# Minibinder variants against a Bacillaceae phosphocarrier protein

The target is phosphocarrier protein from Bacillaceae.

Target sequence: MSESISQTIKIQLSDAQTIMDLSQLIQKYDAEIFLKKNVHGSMMEANLKSILGLINLQLQGNDEVTVVCEGPDAKEALEALKDFLKQQ

Starting binder: SPKLFRTKLQLIRAALKFFRRLRAAKTVKEAKDIYDDHVKDVGDIADANIAAGGLTDDDIDAVNDFGDELIGLGRRNLKKRIRRLRRLAAQ

In silico complex, binder last:
């Protein structure tokens, strides 16, 4: 059964190393992972398996975003992402 | 490859610098100059890392493709910024 899980978290991706490290982490999971953020009244989203998407969001500071994980390992992917972000 | 990773990291740093500068631009001329600097930065980083050696042909293709994608993304964002600046100047 395919899983879909979401959670609002604080994230900062203004550093190139963090973007690269996150991209490498995400590649370990089969789940699709999206970040959704309201920017200037518009909902923007980035697929985390796309580095260009992450750069285009231009996340800075302690912004809250909605993370959506979909797939067979969605729960594991979400927990790994949360652990990664705590260490930032 | 470790050298490909380092090259991509340098390119991402250049892109983040470009976006920070673009957000701070006050005039259309400034925004265009910032984009021109960005195109040069991306090209310089790619050229320097290719010239240093140790990248496979596939790695070189990946570097050039990523650079082209960053330049394209930069151009789309430049156009958005110019439209915003022109609207502000008309008020």
């Amino acid at each position: 059964m395919s899983e879909s899980i979401s959670q609002t978290i604080k994230i900062q991706l203004s550093d190139a190393q963090t973007i690269m490290d996150l991209s490498q982490l995400i590649q370990k999971y089969d789940a699709e992972i999206f970040l959704k953020k309201n920017v200037h009244g518009s909902m923007m989203e980035a697929n985390l398996k796309s580095i260009l998407g992450l750069i285009n969001l231009q996340l800075q500071g302690n912004d809250e975003v909605t993370v959506v994980c979909e797939g067979p390992d969605a729960k594991e992917a979400l927990e790994a992402l949360k652990d990664f972000l705590k260490q930032q | 490859s470790p050298k490909l990773f380092r090259t991509k990291l340098q390119l991402i740093r250049a892109a983040l610098k470009f976006f920070r500068r673009l957000r701070a631009a006050k005039t259309v001329k400034e925004a265009k100059d910032i984009y021109d600097d960005h195109v040069k930065d991306v090209g310089d980083i790619a050229d320097a890392n290719i010239a240093a050696g140790g990248l496979t042909d596939d790695d070189i293709d990946a570097v050039n493709d990523f650079g082209d994608e960053l330049i394209g993304l930069g151009r789309r964002n430049l156009k958005k910024r110019i439209r915003r600046l022109r609207r502000l100047a008309a008020q």

All structures and substitution effects here are inferred from a computational model, not measured.

## The two helices around target Ile55

The first candidate carries Ala15Phe in binder helix 1, and its predicted binding is about the same as the starting design's. Alanine only grazes target Ile55, whereas phenylalanine rests against target Ile55 and Leu59. Nearby, binder Phe19 trades target Gln58 for Leu59, binder Leu16 loses target Ile19, and binder Arg23 loses its hydrogen bond to target Gln58. The gains and losses may cancel. The starting sequence remains the working design.

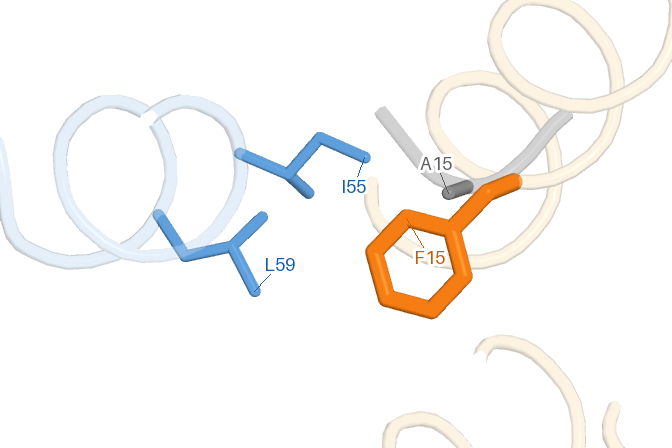
Ala15Phe beside target Ile55 and Leu59, with the old side chain in gray, the new one in orange and target residues in blue. Dashes in these pictures mark polar contacts in a single prediction; the text counts only contacts that most of the models share.

Leu73Arg, in binder helix 3, is predicted to impair binding severely. The leucine lies against target Leu52 and Asn56, and with arginine the model cannot place the binder reliably. A long, charged side chain is probably a poor cover for the nonpolar target Leu52.

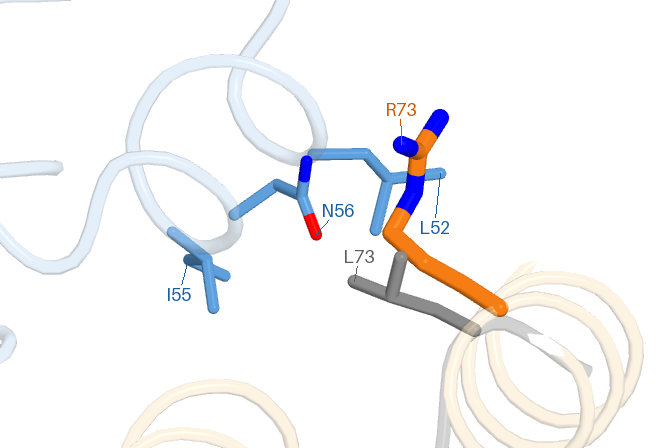
Leu73Arg with target Leu52, Ile55 and Asn56.

A candidate combining Lys8Leu in helix 1 with Glu69Ile in helix 3 underperforms badly in silico. Originally, binder Lys8 brushes target Met20 and binder Glu69 leans on target Leu52; the variant has no dependable pose. Both substitutions put hydrophobic groups near hydrophobic partners, so that match alone is evidently not enough. Either could be responsible.

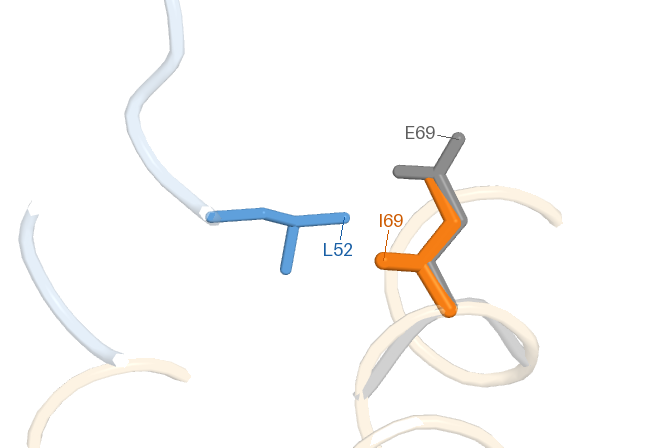
Glu69Ile near target Leu52, with the variant overlaid on the working design's pose.

## Along helix 1

Arg23Asn leaves the binder about as likely to bind, by the model. Arginine hydrogen-bonds to Gln58 and Gln60 in a target loop, while the shorter asparagine only just reaches target Leu59. Those bonds seem to add little, perhaps because water can satisfy the same polar groups. The working design keeps arginine.

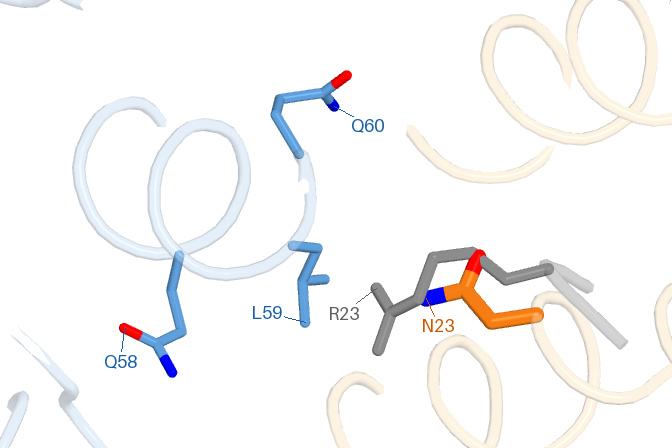
Arg23Asn next to target Gln58, Leu59 and Gln60.

Together, Ile12Trp and Arg20Ser make binding far less likely, by the model. Binder Ile12 nestles among Ala16, Met20, Ile51 and Ile55, bridging two target helices, while binder Arg20 has no consistent partner on the target. No convincing complex emerges for the variant. Crowding by the large tryptophan ring is a plausible cause, though serine, a weak helix former, could contribute.

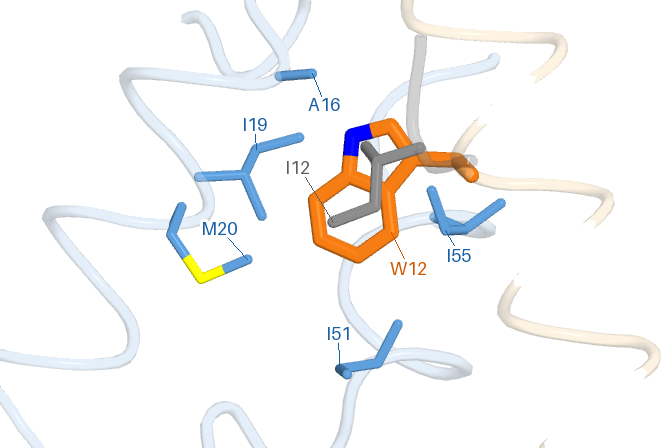
Ile12Trp among target Ala16, Ile19, Met20, Ile51 and Ile55.

The Phe19Ser candidate performs on a par with the working design in silico and is not carried forward. The phenyl ring lies across target Ile55 and Gln58, whereas serine makes only glancing contact with Gln58. A large side chain therefore appears dispensable here.

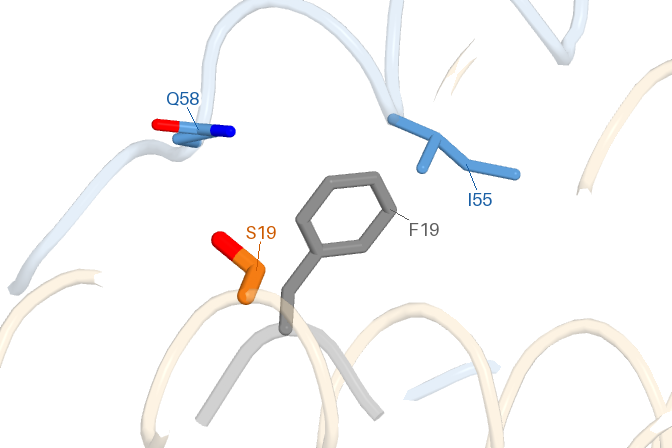
Phe19Ser opposite target Ile55 and Gln58.

Pairing Leu16Arg in helix 1 with Asn77Leu in helix 3 is predicted to weaken binding greatly. Binder Leu16 sits against target Asp15, Ala16 and Ile19, and binder Asn77 hydrogen-bonds to target Asn56. The variant's placement is too uncertain to show new contacts. Arginine may be too long for its site, and a leucine side chain cannot form the hydrogen bond, but the two effects cannot be separated.

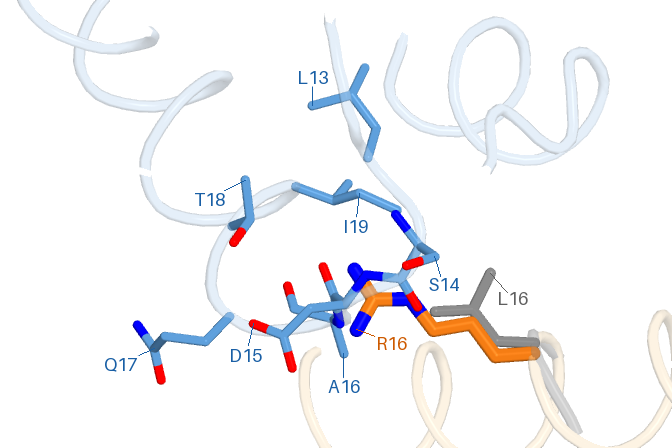
Leu16Arg overlaid on the working design's pose, beside the target segment from Leu13 to Ile19.

## Helix 3 opposite target Ile51 and Leu52

With Phe66Leu and Leu73Arg, the binder underperforms by a wide margin in silico. Binder Phe66 normally meets target Ile51, and binder Leu73 covers target Leu52 and Asn56; the variant settles into no clear binding mode. Leu73Arg alone is already very damaging, so this candidate says little about leucine at position 66.

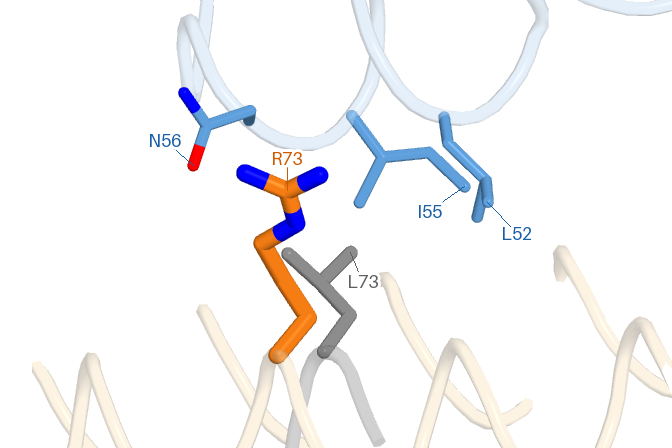
Leu73Arg in the paired candidate, with target Leu52, Ile55 and Asn56.

Leu70Lys sharply impairs predicted binding. The leucine only skims target Leu52 and Ile55, yet with lysine the model finds no trustworthy pose. Such light contacts do not explain so large a loss. Lysine may bring a charge into nonpolar surroundings or disturb the packing of the binder's own helices.

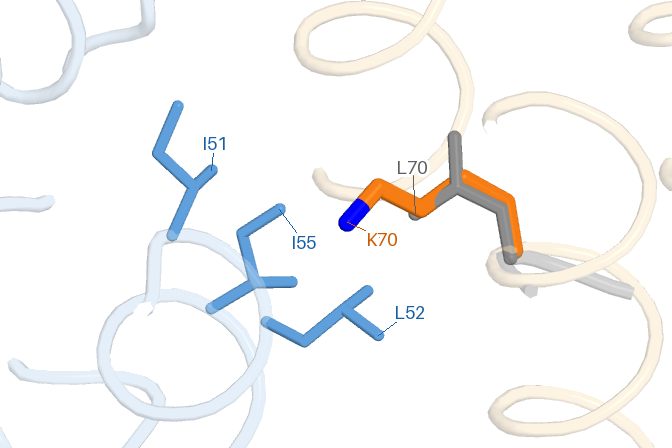
Leu70Lys superimposed on the working design's pose, near target Ile51, Leu52 and Ile55.

Phe19Asp in helix 1 plus Phe66Tyr in helix 3 gives a candidate that is much less likely to bind, by the model. Binder Phe19 contacts target Ile55 and Gln58, and binder Phe66 contacts target Ile51, but their replacements cannot be located with confidence. Each brings a polar group toward a target isoleucine, where shedding water could be costly. This pair does not show which matters more.

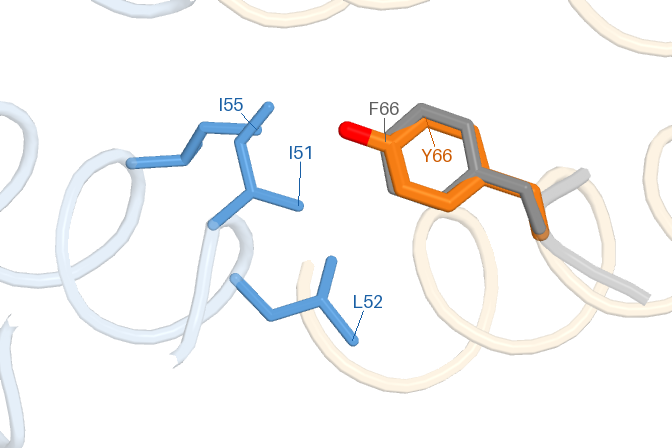
Phe66Tyr facing target Ile51, Leu52 and Ile55.

## Helix 1 at target Gln58 and Met20

Phe19Tyr is predicted to improve binding and enters the working design. Tyrosine keeps the ring's contacts with target Ile55 and Gln58, and binder Arg23 now also lies against target Gln60. The hydroxyl may suit this border between a nonpolar patch and a polar loop, although no new hydrogen bond appears. The tolerance of serine here fits that reading.

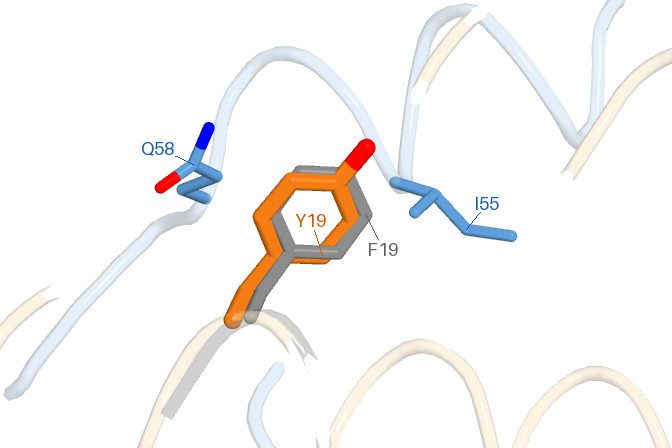
Phe19Tyr alongside target Ile55 and Gln58.

Leu9Val outperforms the working design in silico and is carried forward with Tyr19. In the Tyr19 design, the leucine touches target Ala16 and Gln17. Valine instead meets target Met20, and binder Phe5 picks up contact with target Gln24. The shorter, still hydrophobic side chain may let this end of helix 1 sit more comfortably on the target helix.

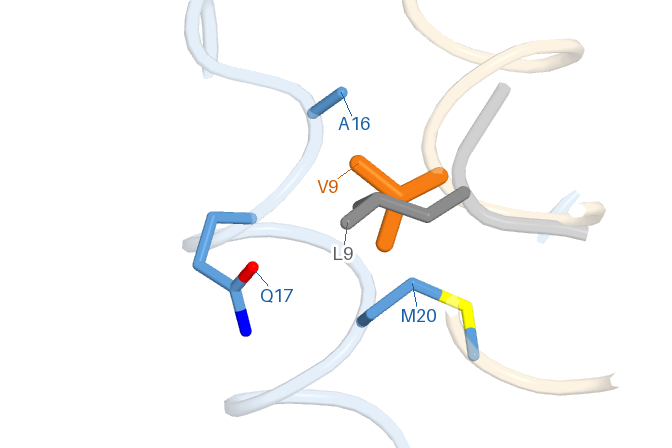
Leu9Val with target Ala16, Gln17 and Met20.

## The center and flanks of the interface

By the model, Arg13Leu in helix 1 with Leu73His in helix 3 makes binding far less likely. Binder Arg13 is only in marginal contact with target Ala16, whereas binder Leu73 rests on target Leu52 and Asn56. The variant yields no reliable complex. Suspicion falls on the polar histidine, given the result with arginine at position 73, but it is not tested alone.

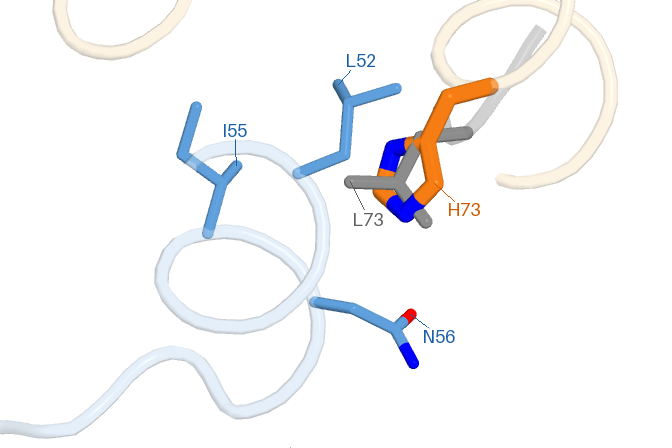
Leu73His beside target Leu52, Ile55 and Asn56.

Two helix 1 substitutions, Ile12Glu and Tyr19Met, are together predicted to impair binding heavily. Binder Ile12 is surrounded by target Ala16, Ile19, Met20, Ile51 and Ile55, while binder Tyr19 lies over target Ile55 and Gln58. The model is unsure where the variant sits. Burying a carboxylate in that hydrophobic cluster is the likelier problem, since position 19 accepts even serine, though methionine may play a part.

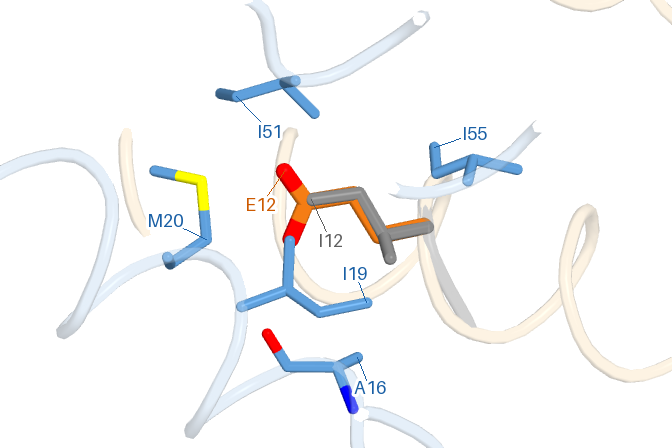
Ile12Glu placed on the working design's pose, among target Ala16, Ile19, Met20, Ile51 and Ile55.

The helix 3 pair Glu69Asp and Arg84Glu underperforms in silico. Aspartate retains the contact with target Leu52, while binder position 84 loses a faint contact with target His40. These small differences do not clearly account for the drop, which could come from the shorter side chain at 69 or the charge reversal at 84.

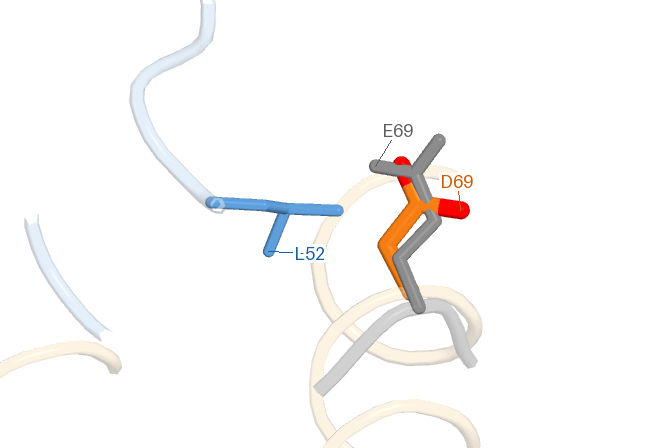
Glu69Asp against target Leu52.

Leu16Gln and Tyr19Phe, both in helix 1, jointly improve predicted binding, and both join the working design. Leucine rests on target Ser14, Asp15, Ala16 and Ile19, whereas glutamine hydrogen-bonds to the backbone of Ser14 in a target loop. The restored phenylalanine keeps target Ile55 and Gln58. Elsewhere, binder Phe66 gains target Ile55 and binder Ile12 loses target Ile51. A neutral amide is a good partner for loop backbone, and Tyr19Phe undoes an earlier gain, so glutamine is the more plausible source of the benefit. No candidate isolates it, however.

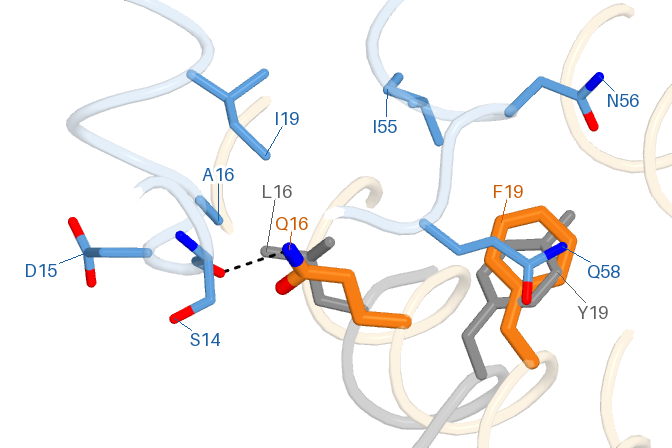
Leu16Gln and Tyr19Phe with target Ser14, Asp15, Ala16, Ile19, Ile55, Asn56 and Gln58.

## The target stretch from Ile51 to Gln60

Glu69Gln, in helix 3, makes no appreciable difference to predicted binding. Both side chains lean on target Leu52, suggesting that this contact relies on their shared carbon stem more than on the negative charge. Glutamate stays in the working design.

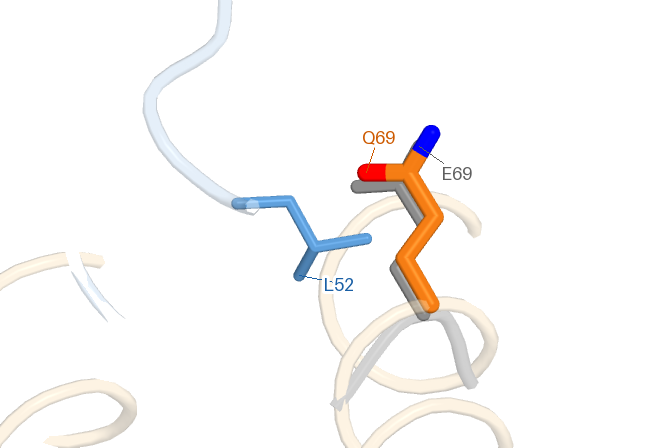
Glu69Gln next to target Leu52.

A candidate with Arg23Asn in helix 1 and Glu69Asp in helix 3 roughly matches the working design in silico and is not adopted. Asparagine preserves the hydrogen bond to target Gln58 and aspartate still meets target Leu52, although binder Asn77 loses its bond to target Gln58. The tolerance of aspartate hints that Arg84Glu lies behind the drop in the earlier pair, but the surrounding sequences differ.

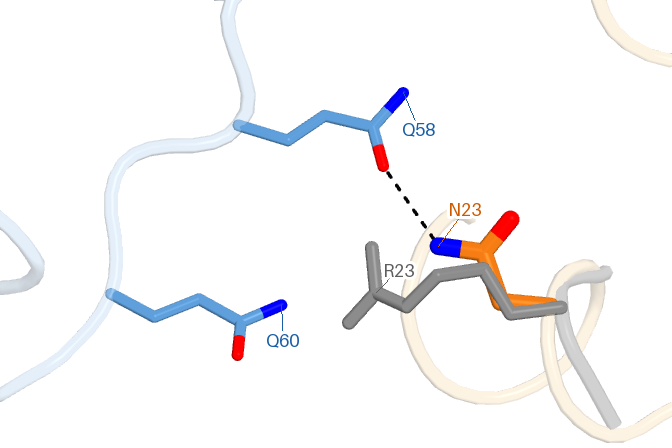
Arg23Asn near target Gln58 and Gln60.

On its own, Phe66Tyr in helix 3 leaves the binder far less likely to bind, by the model. The ring's contact moves from target Ile55 to Ile51. Binder Ile12 also exchanges target Ile19 for Ile51, and binder Asn77 loses its hydrogen bond to target Gln58. The added hydroxyl probably fits poorly among the target isoleucines and shifts the interface, in contrast to the same substitution at binder position 19, beside a polar loop.

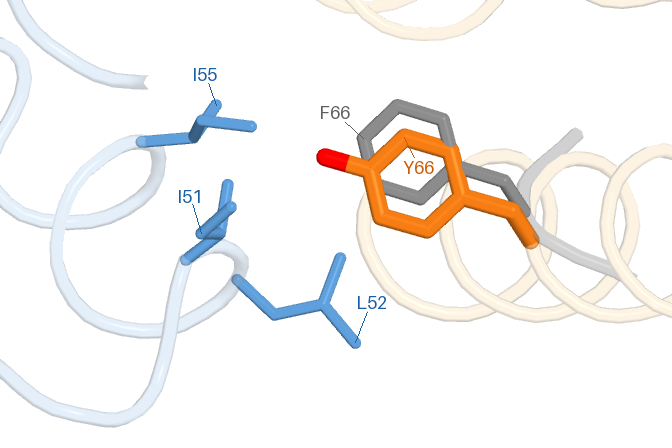
Phe66Tyr as a single substitution, with target Ile51, Leu52 and Ile55.

## The whole interface

The best design overall carries Leu9Val and Leu16Gln, with position 19 back at its original phenylalanine. It far outperforms the starting design in silico, and its interface is predicted with confidence.

Final binder: SPKLFRTKVQLIRAAQKFFRRLRAAKTVKEAKDIYDDHVKDVGDIADANIAAGGLTDDDIDAVNDFGDELIGLGRRNLKKRIRRLRRLAAQ

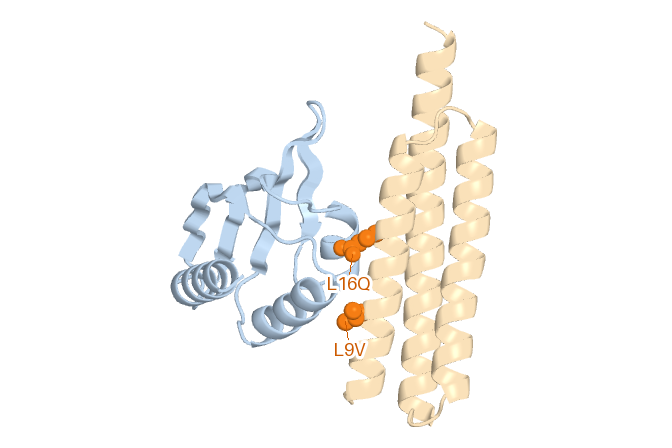
The final complex, with the target in pale blue, the binder in pale orange and the Leu9Val and Leu16Gln side chains as orange spheres.

## What this target wants from a binder

The predictions favor a hydrophobic center that covers two target helices. On binder helix 1, Ile12 contacts target Ala16, Ile19, Met20 and Ile55, while Phe5, Lys8 and Val9 gather around target Met20. Valine is preferred to leucine at position 9. On binder helix 3, the favored residues are Phe66 against target Ile55, a leucine at 70, and Leu73 near target Leu52 and Asn56.

Polar side chains suit the rim, where binder Gln16 bonds to the backbone of target Ser14 and binder Asn77 bonds to target Asn56 and Gln58. Other binder positions there are forgiving: 19 accepts phenylalanine, tyrosine or serine, with tyrosine ahead of phenylalanine in their one direct comparison; 23 accepts arginine or asparagine; and 69 accepts glutamate, glutamine and, in one pairing, aspartate.

The clearest things to avoid in the binder are tyrosine at 66, lysine at 70 and arginine at 73, each predicted to be severely harmful alone. Paired substitutions also argue, less directly, against great bulk or negative charge at 12 and histidine at 73. Overall, the model favors well-fitted nonpolar side chains at the center, with hydrogen-bonding groups kept to the edges near the target's loops.